The surface this binder covers on the bacterial mobilization protein MobS is mostly helical: a hydrophobic patch with lysines and arginines toward one end and acidic side chains along its edge. The binder, a 67-residue miniprotein, lies across it mainly through its first and third helices. All structures and binding effects described here are computed, and none has been measured.

Target sequence: MSLLGGNDLKEQQRINELEAKINREKQKLDKKLTRQKILLGAFFVDALENNSVQGLKEYTADNLLDFLSRQGDKDLMTDLVKGLGGTVETKSDNKNDLELNASLDEHL

Starting binder, the initial lead: SSESRRFIRDFTEAFADEADENDASSPEELLRVFERVRRRFRGRYSDPARSEALADSVFRATLLLQQ

Structure prediction before any mutation:
Amino acid sequence: MSLLGGNDLKEQQRINELEAKINREKQKLDKKLTRQKILLGAFFVDALENNSVQGLKEYTADNLLDFLSRQGDKDLMTDLVKGLGGTVETKSDNKNDLELNASLDEHL
Amino acid sequence: SSESRRFIRDFTEAFADEADENDASSPEELLRVFERVRRRFRGRYSDPARSEALADSVFRATLLLQQ
């Protein structure tokens, strides 16, 4: 149908304006959510690094990768888990000797 | 340690501020912001390998929460 009157054009312009407002509000929300994720991620890393929650480092090291279902998410988190030291241990007796002699204490 | 906590705090504030200033929300946009802020923080921490690992951990945790 090609019958468009002036009122139809005004309604289309108003719809476009409302859509633009929605998109601007979505952008504001996206920025807020992104900042929240950065802050929460940092809070979690700080808690791990400084042992602020008893057992959290070990729990995270032992369980995080199994909790994740997608291989991409596992790949994303592998280095973080290795840095915790819990599950990257290969059960090597040689590592025990090195830890006694070389590492003063990385659990700051 | 107090130094590692200070680094995480300072890096996170810079990362969050830069992401906000650049309207970065997608993983690709956040990666570009992360790389810029990471370069800014090189040489500020007494153990550079540790500070790089902490920054990398913050970024990976952020991406996991994004998904």
């Amino acid at each position: 149908m090609s019958l468009l009157g002036g009122n139809d054009l005004k309604e289309q312009q108003r719809i476009n304006e409302l859509e633009a407002k929605i998109n601007r509000e979505k952008q504001k929300l996206d920025k807020k959510l992104t900042r929240q994720k950065i802050l929460l991620g940092a809070f979690f890393v700080d808690a791990l690094e400084n042992n602020s929650v008893q057992g959290l480092k070990e729990y995270t090291a032992d369980n995080l990768l199994d909790f994740l279902s997608r291989q991409g998410d596992k790949d994303l988190m592998t280095d973080l888990v290795k840095g915790l030291g819990g599950t990257v241990e290969t059960k090597s007796d040689n590592k025990n000797d090195l830890e006694l002699n070389a590492s003063l204490d990385e659990h700051l | 340690s107090s130094e590692s906590r200070r680094f995480i705090r300072d890096f996170t504030e810079a990362f969050a501020d830069e992401a906000d200033e650049n309207d970065a929300s997608s993983p690709e946009e956040l990666l570009r912001v992360f790389e810029r802020v990471r370069r800014r923080f090189r040489g500020r921490y007494s153990d550079p390998a540790r500070s790089e690992a902490l920054a990398d951990s913050v970024f990976r945790a952020t991406l996991l929460l994004q998904q």

The first variant changes binder arginine 60 to leucine and leucine 65 to isoleucine, and ranks far lower than the start. Position 60 gives up a salt bridge to target Asp79 and a hydrogen bond to the Leu76 backbone, packing instead against Leu76, Met77 and Leu80. Ile65 keeps target Lys37 and Leu40, while binder Ser57 and Leu64 lose some packing. Neither substitution can be blamed alone.

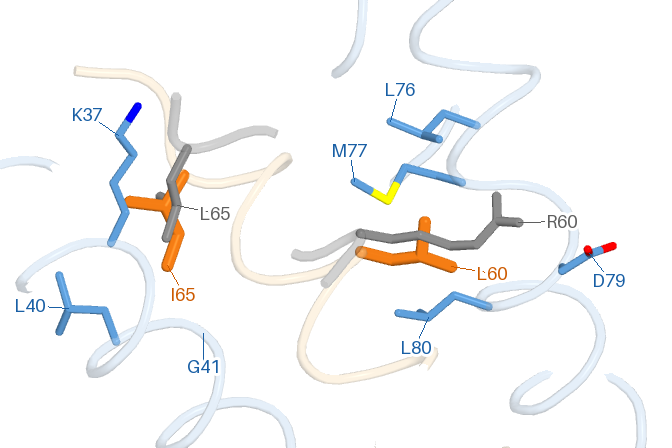
Arginine 60 to leucine and leucine 65 to isoleucine near target Lys37, Leu76 and Asp79, with old side chains gray, new ones orange and target residues blue. These views use one predicted model apiece and draw its polar contacts as dashes; the description keeps to bonds found in a majority of the models.

Changing glutamine 66 to methionine comes out ahead in the prediction and gives a new lead. Both side chains rest on target Lys37, but nonpolar methionine may better suit the lysine's hydrocarbon stem. Binder Asp56 also no longer sits close to the like-charged target Asp79.

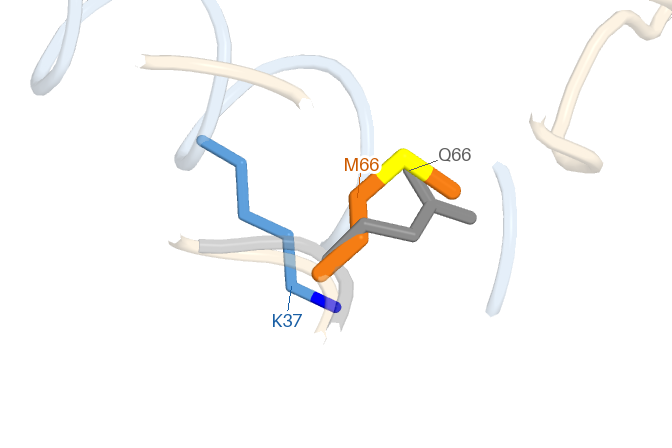
Glutamine 66 to methionine beside target Lys37.

Threonine 62 to phenylalanine underperforms the current lead in silico. The ring adds target Thr34 to the existing contacts with Lys37 and Ile38, but binder Met66 loses Lys37, suggesting that the extra bulk displaces a useful neighbor.

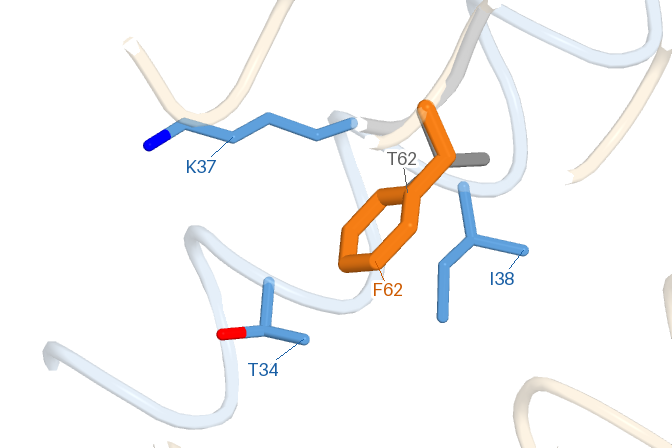
Threonine 62 to phenylalanine with target Thr34, Lys37 and Ile38.

Pairing arginine 50 to glutamine with leucine 64 to methionine is predicted to diminish binding sharply. A salt bridge to target Glu49 becomes a neutral hydrogen bond. Binder Leu64 nestles against target Leu68, Asp73 and Met77, of which methionine retains only Met77. Either loss could matter.

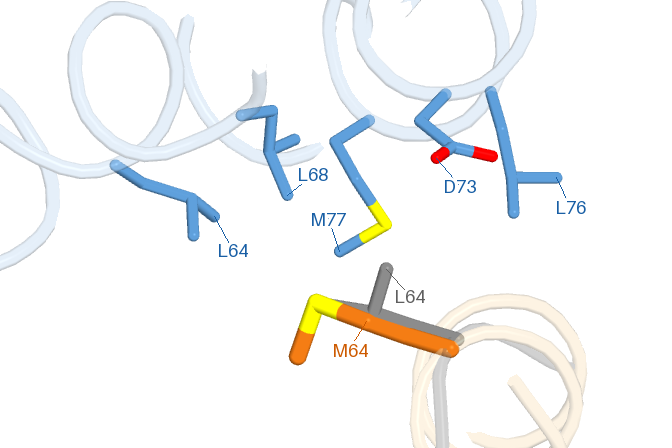
Leucine 64 to methionine near target Leu68, Asp73 and Met77.

With arginine 5 to tyrosine and leucine 64 to valine, the design falls far behind in the prediction. Tyrosine cannot reproduce the arginine's salt bridge to target Asp46 and also loses its hydrogen bond to Ser52. The shorter valine reaches only target Met77, so separate parts of the interface thin out together.

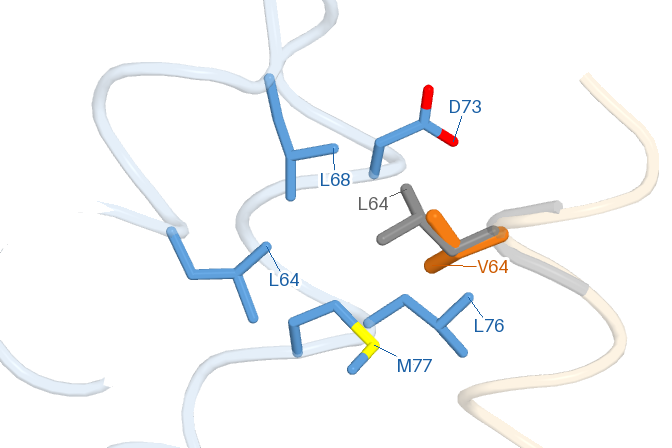
Leucine 64 to valine near target Leu68, Asp73 and Met77.

Aspartate 23 to histidine ranks level with the current lead, which stays. This binder loop position trades its salt bridge to target Lys31 for a hydrogen bond to Gln27 and packing against both, apparently an even exchange.

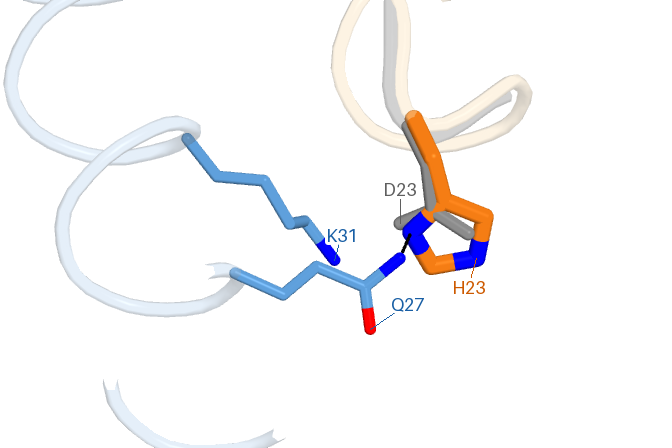
Aspartate 23 to histidine with target Gln27 and Lys31.

Combining isoleucine 8 to phenylalanine with aspartate 23 to glutamate ranks much lower, and the binder can no longer be placed reliably. Ile8 normally fits among target Ala42, Val45, Asp46 and Glu49, where a ring may be too large, though there are no dependable new contacts to confirm it.

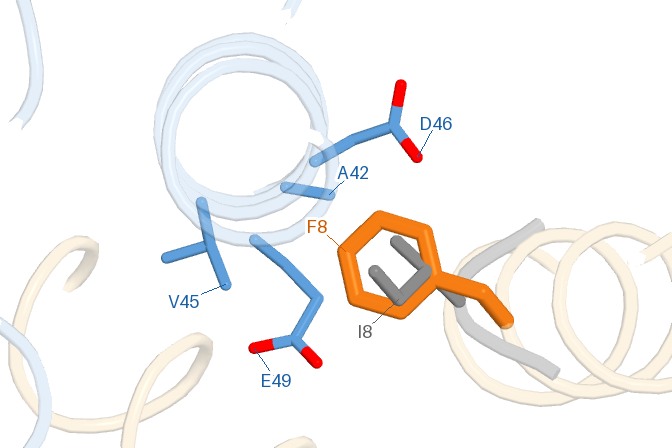
Isoleucine 8 to phenylalanine with target Ala42, Val45, Asp46 and Glu49.

Serine 57 to aspartate plus leucine 64 to threonine underperforms badly in silico. Asp57 still lies against target Val45 and Leu80, now presenting a charge to nonpolar groups. Small, polar Thr64 only grazes the pocket that leucine fills. Both are plausible liabilities.

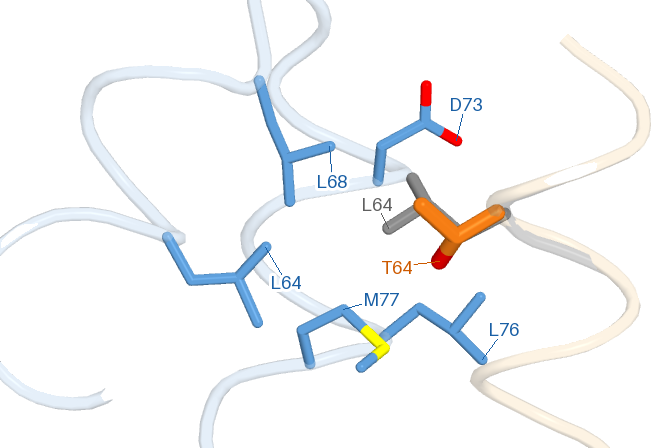
Leucine 64 to threonine near target Leu68, Leu76 and Met77.

On its own, serine 4 to aspartate is predicted to diminish binding greatly. Serine sits against target Glu49, whereas aspartate makes no lasting contact, perhaps because the acids repel. The disturbance spreads: binder Arg5 loses target Ser52, Ile8 loses Glu49, and Ser57 loses Leu80.

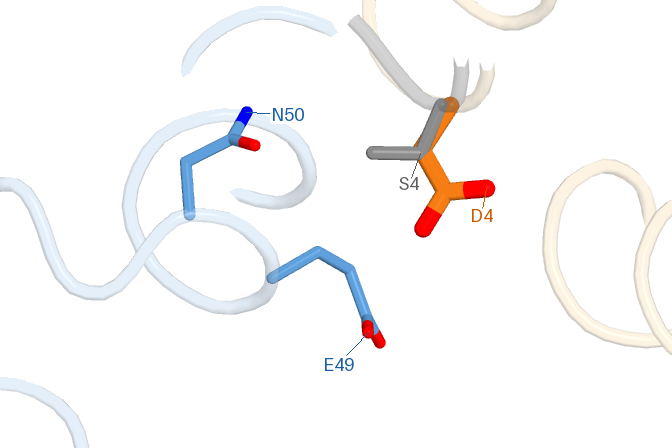
Serine 4 to aspartate near target Glu49 and Asn50.

Alanine 53 to arginine together with arginine 60 to alanine ranks higher, and both join Met66 in the lead. Arg53 merely brushes target Gly83 and Thr87, while Ala60 keeps packing on Leu76 without the old polar bonds. These contacts do not explain the gain, but they suggest that the salt bridge to target Asp79 is dispensable.

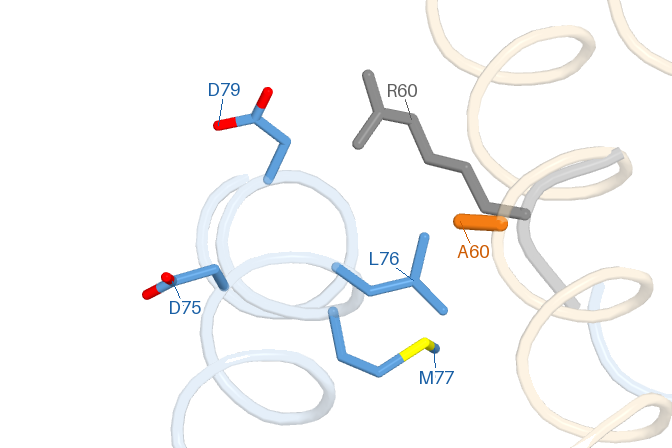
Arginine 60 to alanine near target Leu76 and Asp79.

Leucine 54 to valine with alanine 61 to leucine leaves predicted binding about unchanged and is not kept. Val54 still meets target Glu49, and Leu61 extends beyond Gly41 to Phe44, Met77 and Leu80. However, binder Ser4 loses target Glu49 and Leu65 loses Leu40, possibly cancelling the added packing.

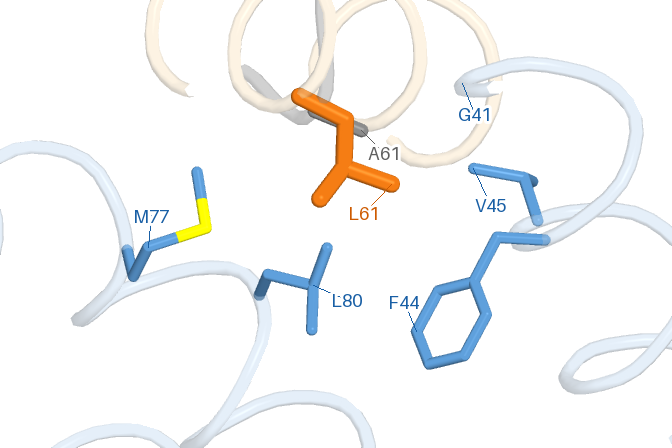
Alanine 61 to leucine among target Gly41, Phe44, Met77 and Leu80.

Aspartate 23 to glutamate, now alone, ties with the current lead in silico and is set aside. The longer acid forfeits the salt bridge to target Lys31 and only skims that residue and Gln27. This tolerance points to binder Phe8 as the likelier culprit in the earlier pairing.

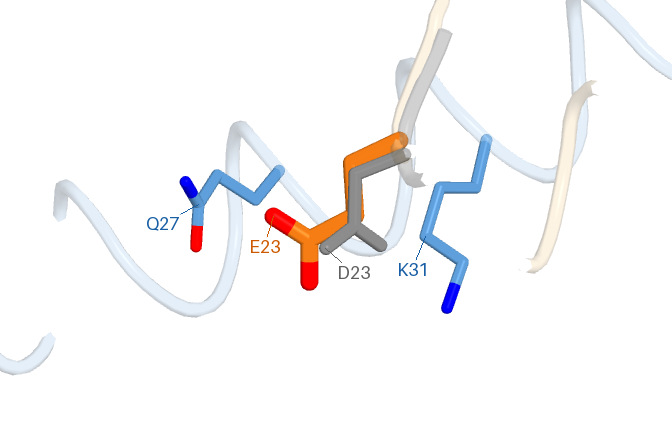
Aspartate 23 to glutamate near target Gln27 and Lys31.

Substituting leucine 54 to phenylalanine and leucine 64 to tyrosine comes out far behind in the prediction, with no trustworthy binding arrangement. Rings may fit poorly where the leucines meet target Glu49 and the Leu68 pocket, but their effects cannot be separated.

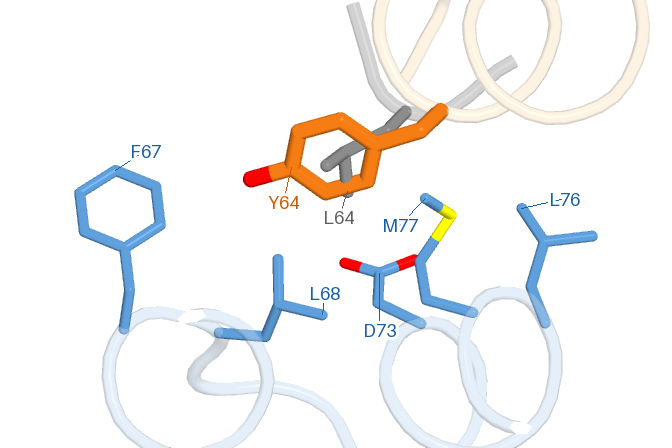
Leucine 64 to tyrosine near target Phe67, Leu68 and Met77.

The variant carrying aspartate 20 to alanine and leucine 64 to lysine ranks far lower, and its position on the target is uncertain. It removes an acid that pairs with target Lys31 and puts a charge where leucine meets a largely nonpolar pocket; either could be costly.

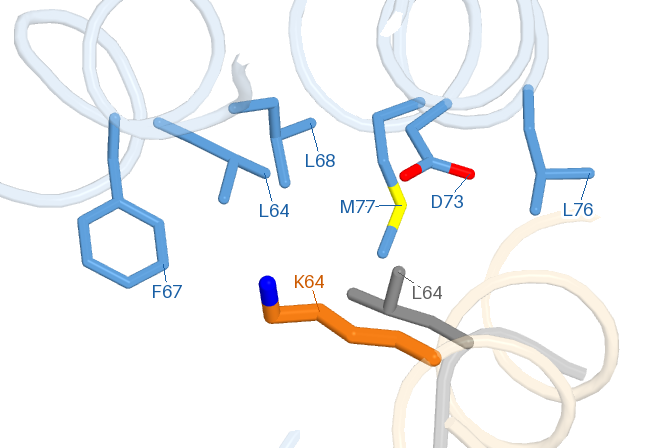
Leucine 64 to lysine near target Leu68, Asp73 and Met77.

Alanine 16 to arginine alongside leucine 64 to alanine is predicted to weaken binding substantially. Arg16 packs against the like-charged target Arg35 but loses the backbone hydrogen bond to it, and binder Asp20 replaces Asp17 as that residue's salt-bridge partner. Ala64, meanwhile, makes no sustained contact with the target.

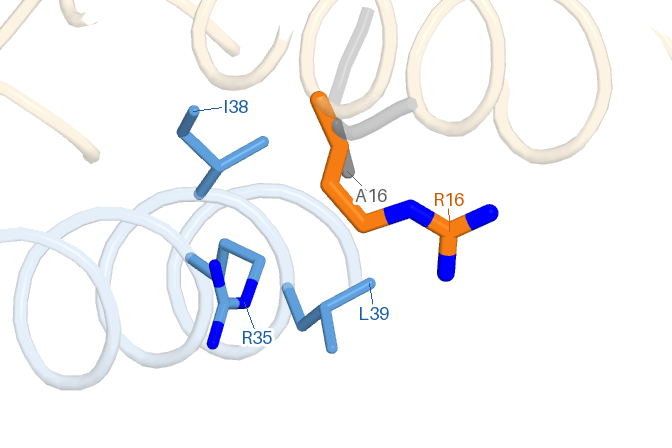
Alanine 16 to arginine with target Arg35, Ile38 and Leu39.

Serine 4 to histidine with leucine 54 to arginine trails far behind in silico. Like aspartate before it, His4 loses hold of target Glu49, hinting that this position needs a small, neutral residue. Arg54 packs on that glutamate and binder Arg53 gains a salt bridge to it, but Arg50 and Ile8 lose it, and Ser1 loses its backbone hydrogen bond to target Asn50.

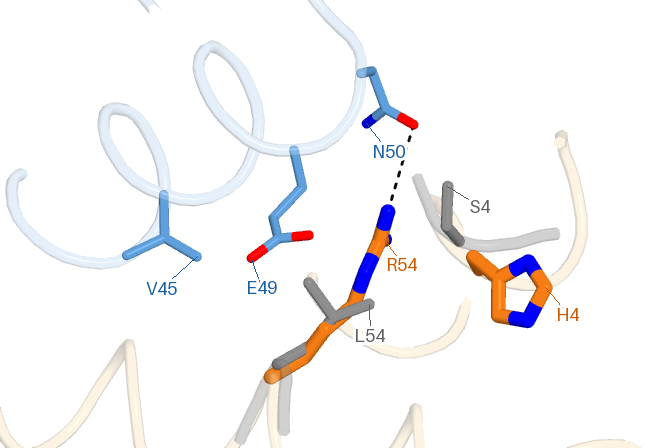
Serine 4 to histidine and leucine 54 to arginine near target Val45, Glu49 and Asn50.

Serine 25 to threonine with aspartate 56 to arginine is predicted to boost binding, and both are carried forward. Threonine packs against target Asp30 and Lys31, where serine hardly reached the surface, and binder Asp20 and Asp23 engage Lys31 more fully. Arg56 only grazes target Asp79, though its charge suits that acidic edge, and binder Arg53 now pairs with target Glu49. Either substitution, or both, may be responsible.

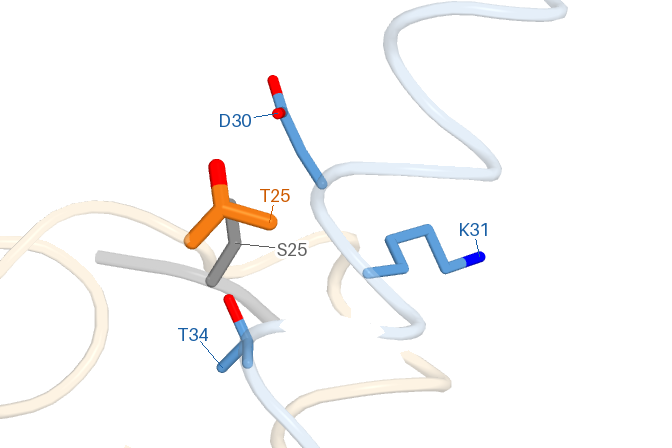
Serine 25 to threonine with target Asp30, Lys31 and Thr34.

Alanine 16 to glycine ranks far below the current lead and yields no dependable placement. Alanine packs against target Arg35 and Ile38, with a backbone hydrogen bond to the arginine. Glycine removes the methyl group and tends to loosen helices, which could undermine that fit.

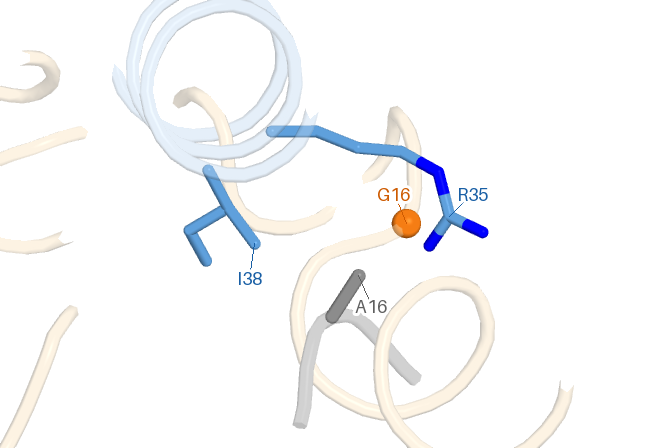
Alanine 16 to glycine, overlaid on the earlier design's pose, near target Arg35 and Ile38.

Leucine 64 to phenylalanine, unaccompanied, underperforms in silico. The ring keeps target Leu68 and Met77 but loses Asp73, suggesting that the pocket selects for leucine's shape as well as its hydrophobicity.

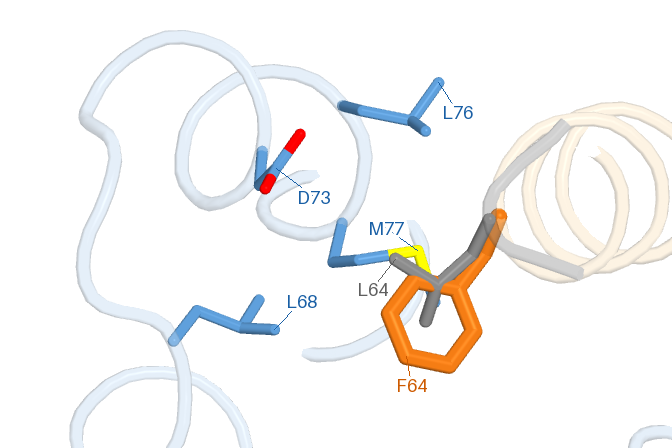
Leucine 64 to phenylalanine near target Leu68, Asp73 and Met77.

The best design overall carries Thr25, Arg53, Arg56, Ala60 and Met66. It ranks far higher than the start, and its interface is predicted with confidence.

Final binder: SSESRRFIRDFTEAFADEADENDATSPEELLRVFERVRRRFRGRYSDPARSERLARSVFAATLLLMQ

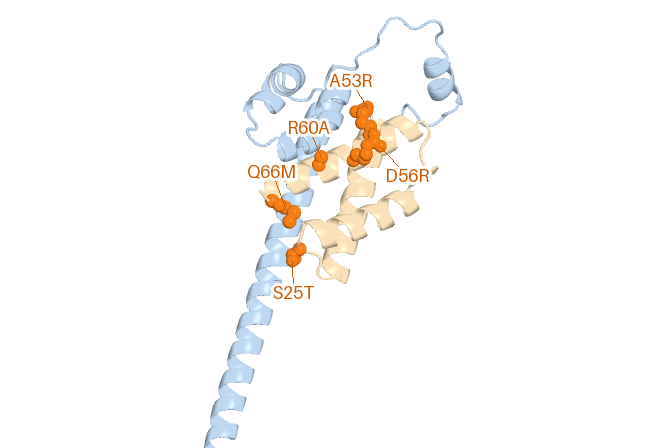
The final complex, with the target pale blue, the binder pale orange and side chains that differ from the start as orange spheres.

The predictions favor a closely fitted nonpolar center. Binder Ile8, Thr12, Phe15, Ala16 and Val58 cover the target stretch from Arg35 to Val45, Leu64 fills the pocket by target Leu68 and Met77, and Met66 lies along target Lys37. Every variant replacing Leu64 ranks lower, although only phenylalanine is tested alone.

Around that center, the predictions favor complementary charge: binder Asp17 and Asp20 facing target Arg35 and Lys31, and Arg5, Arg50 and Arg53 facing target Asp46 and Glu49. Binder position 4 appears to need a small, neutral side chain, while position 23 is forgiving. Thr25, Arg53, Arg56 and Ala60 are supported only as members of pairs. The choices to avoid are an acid at binder position 4, glycine at 16, and aromatic bulk at 62, 64 and probably 8.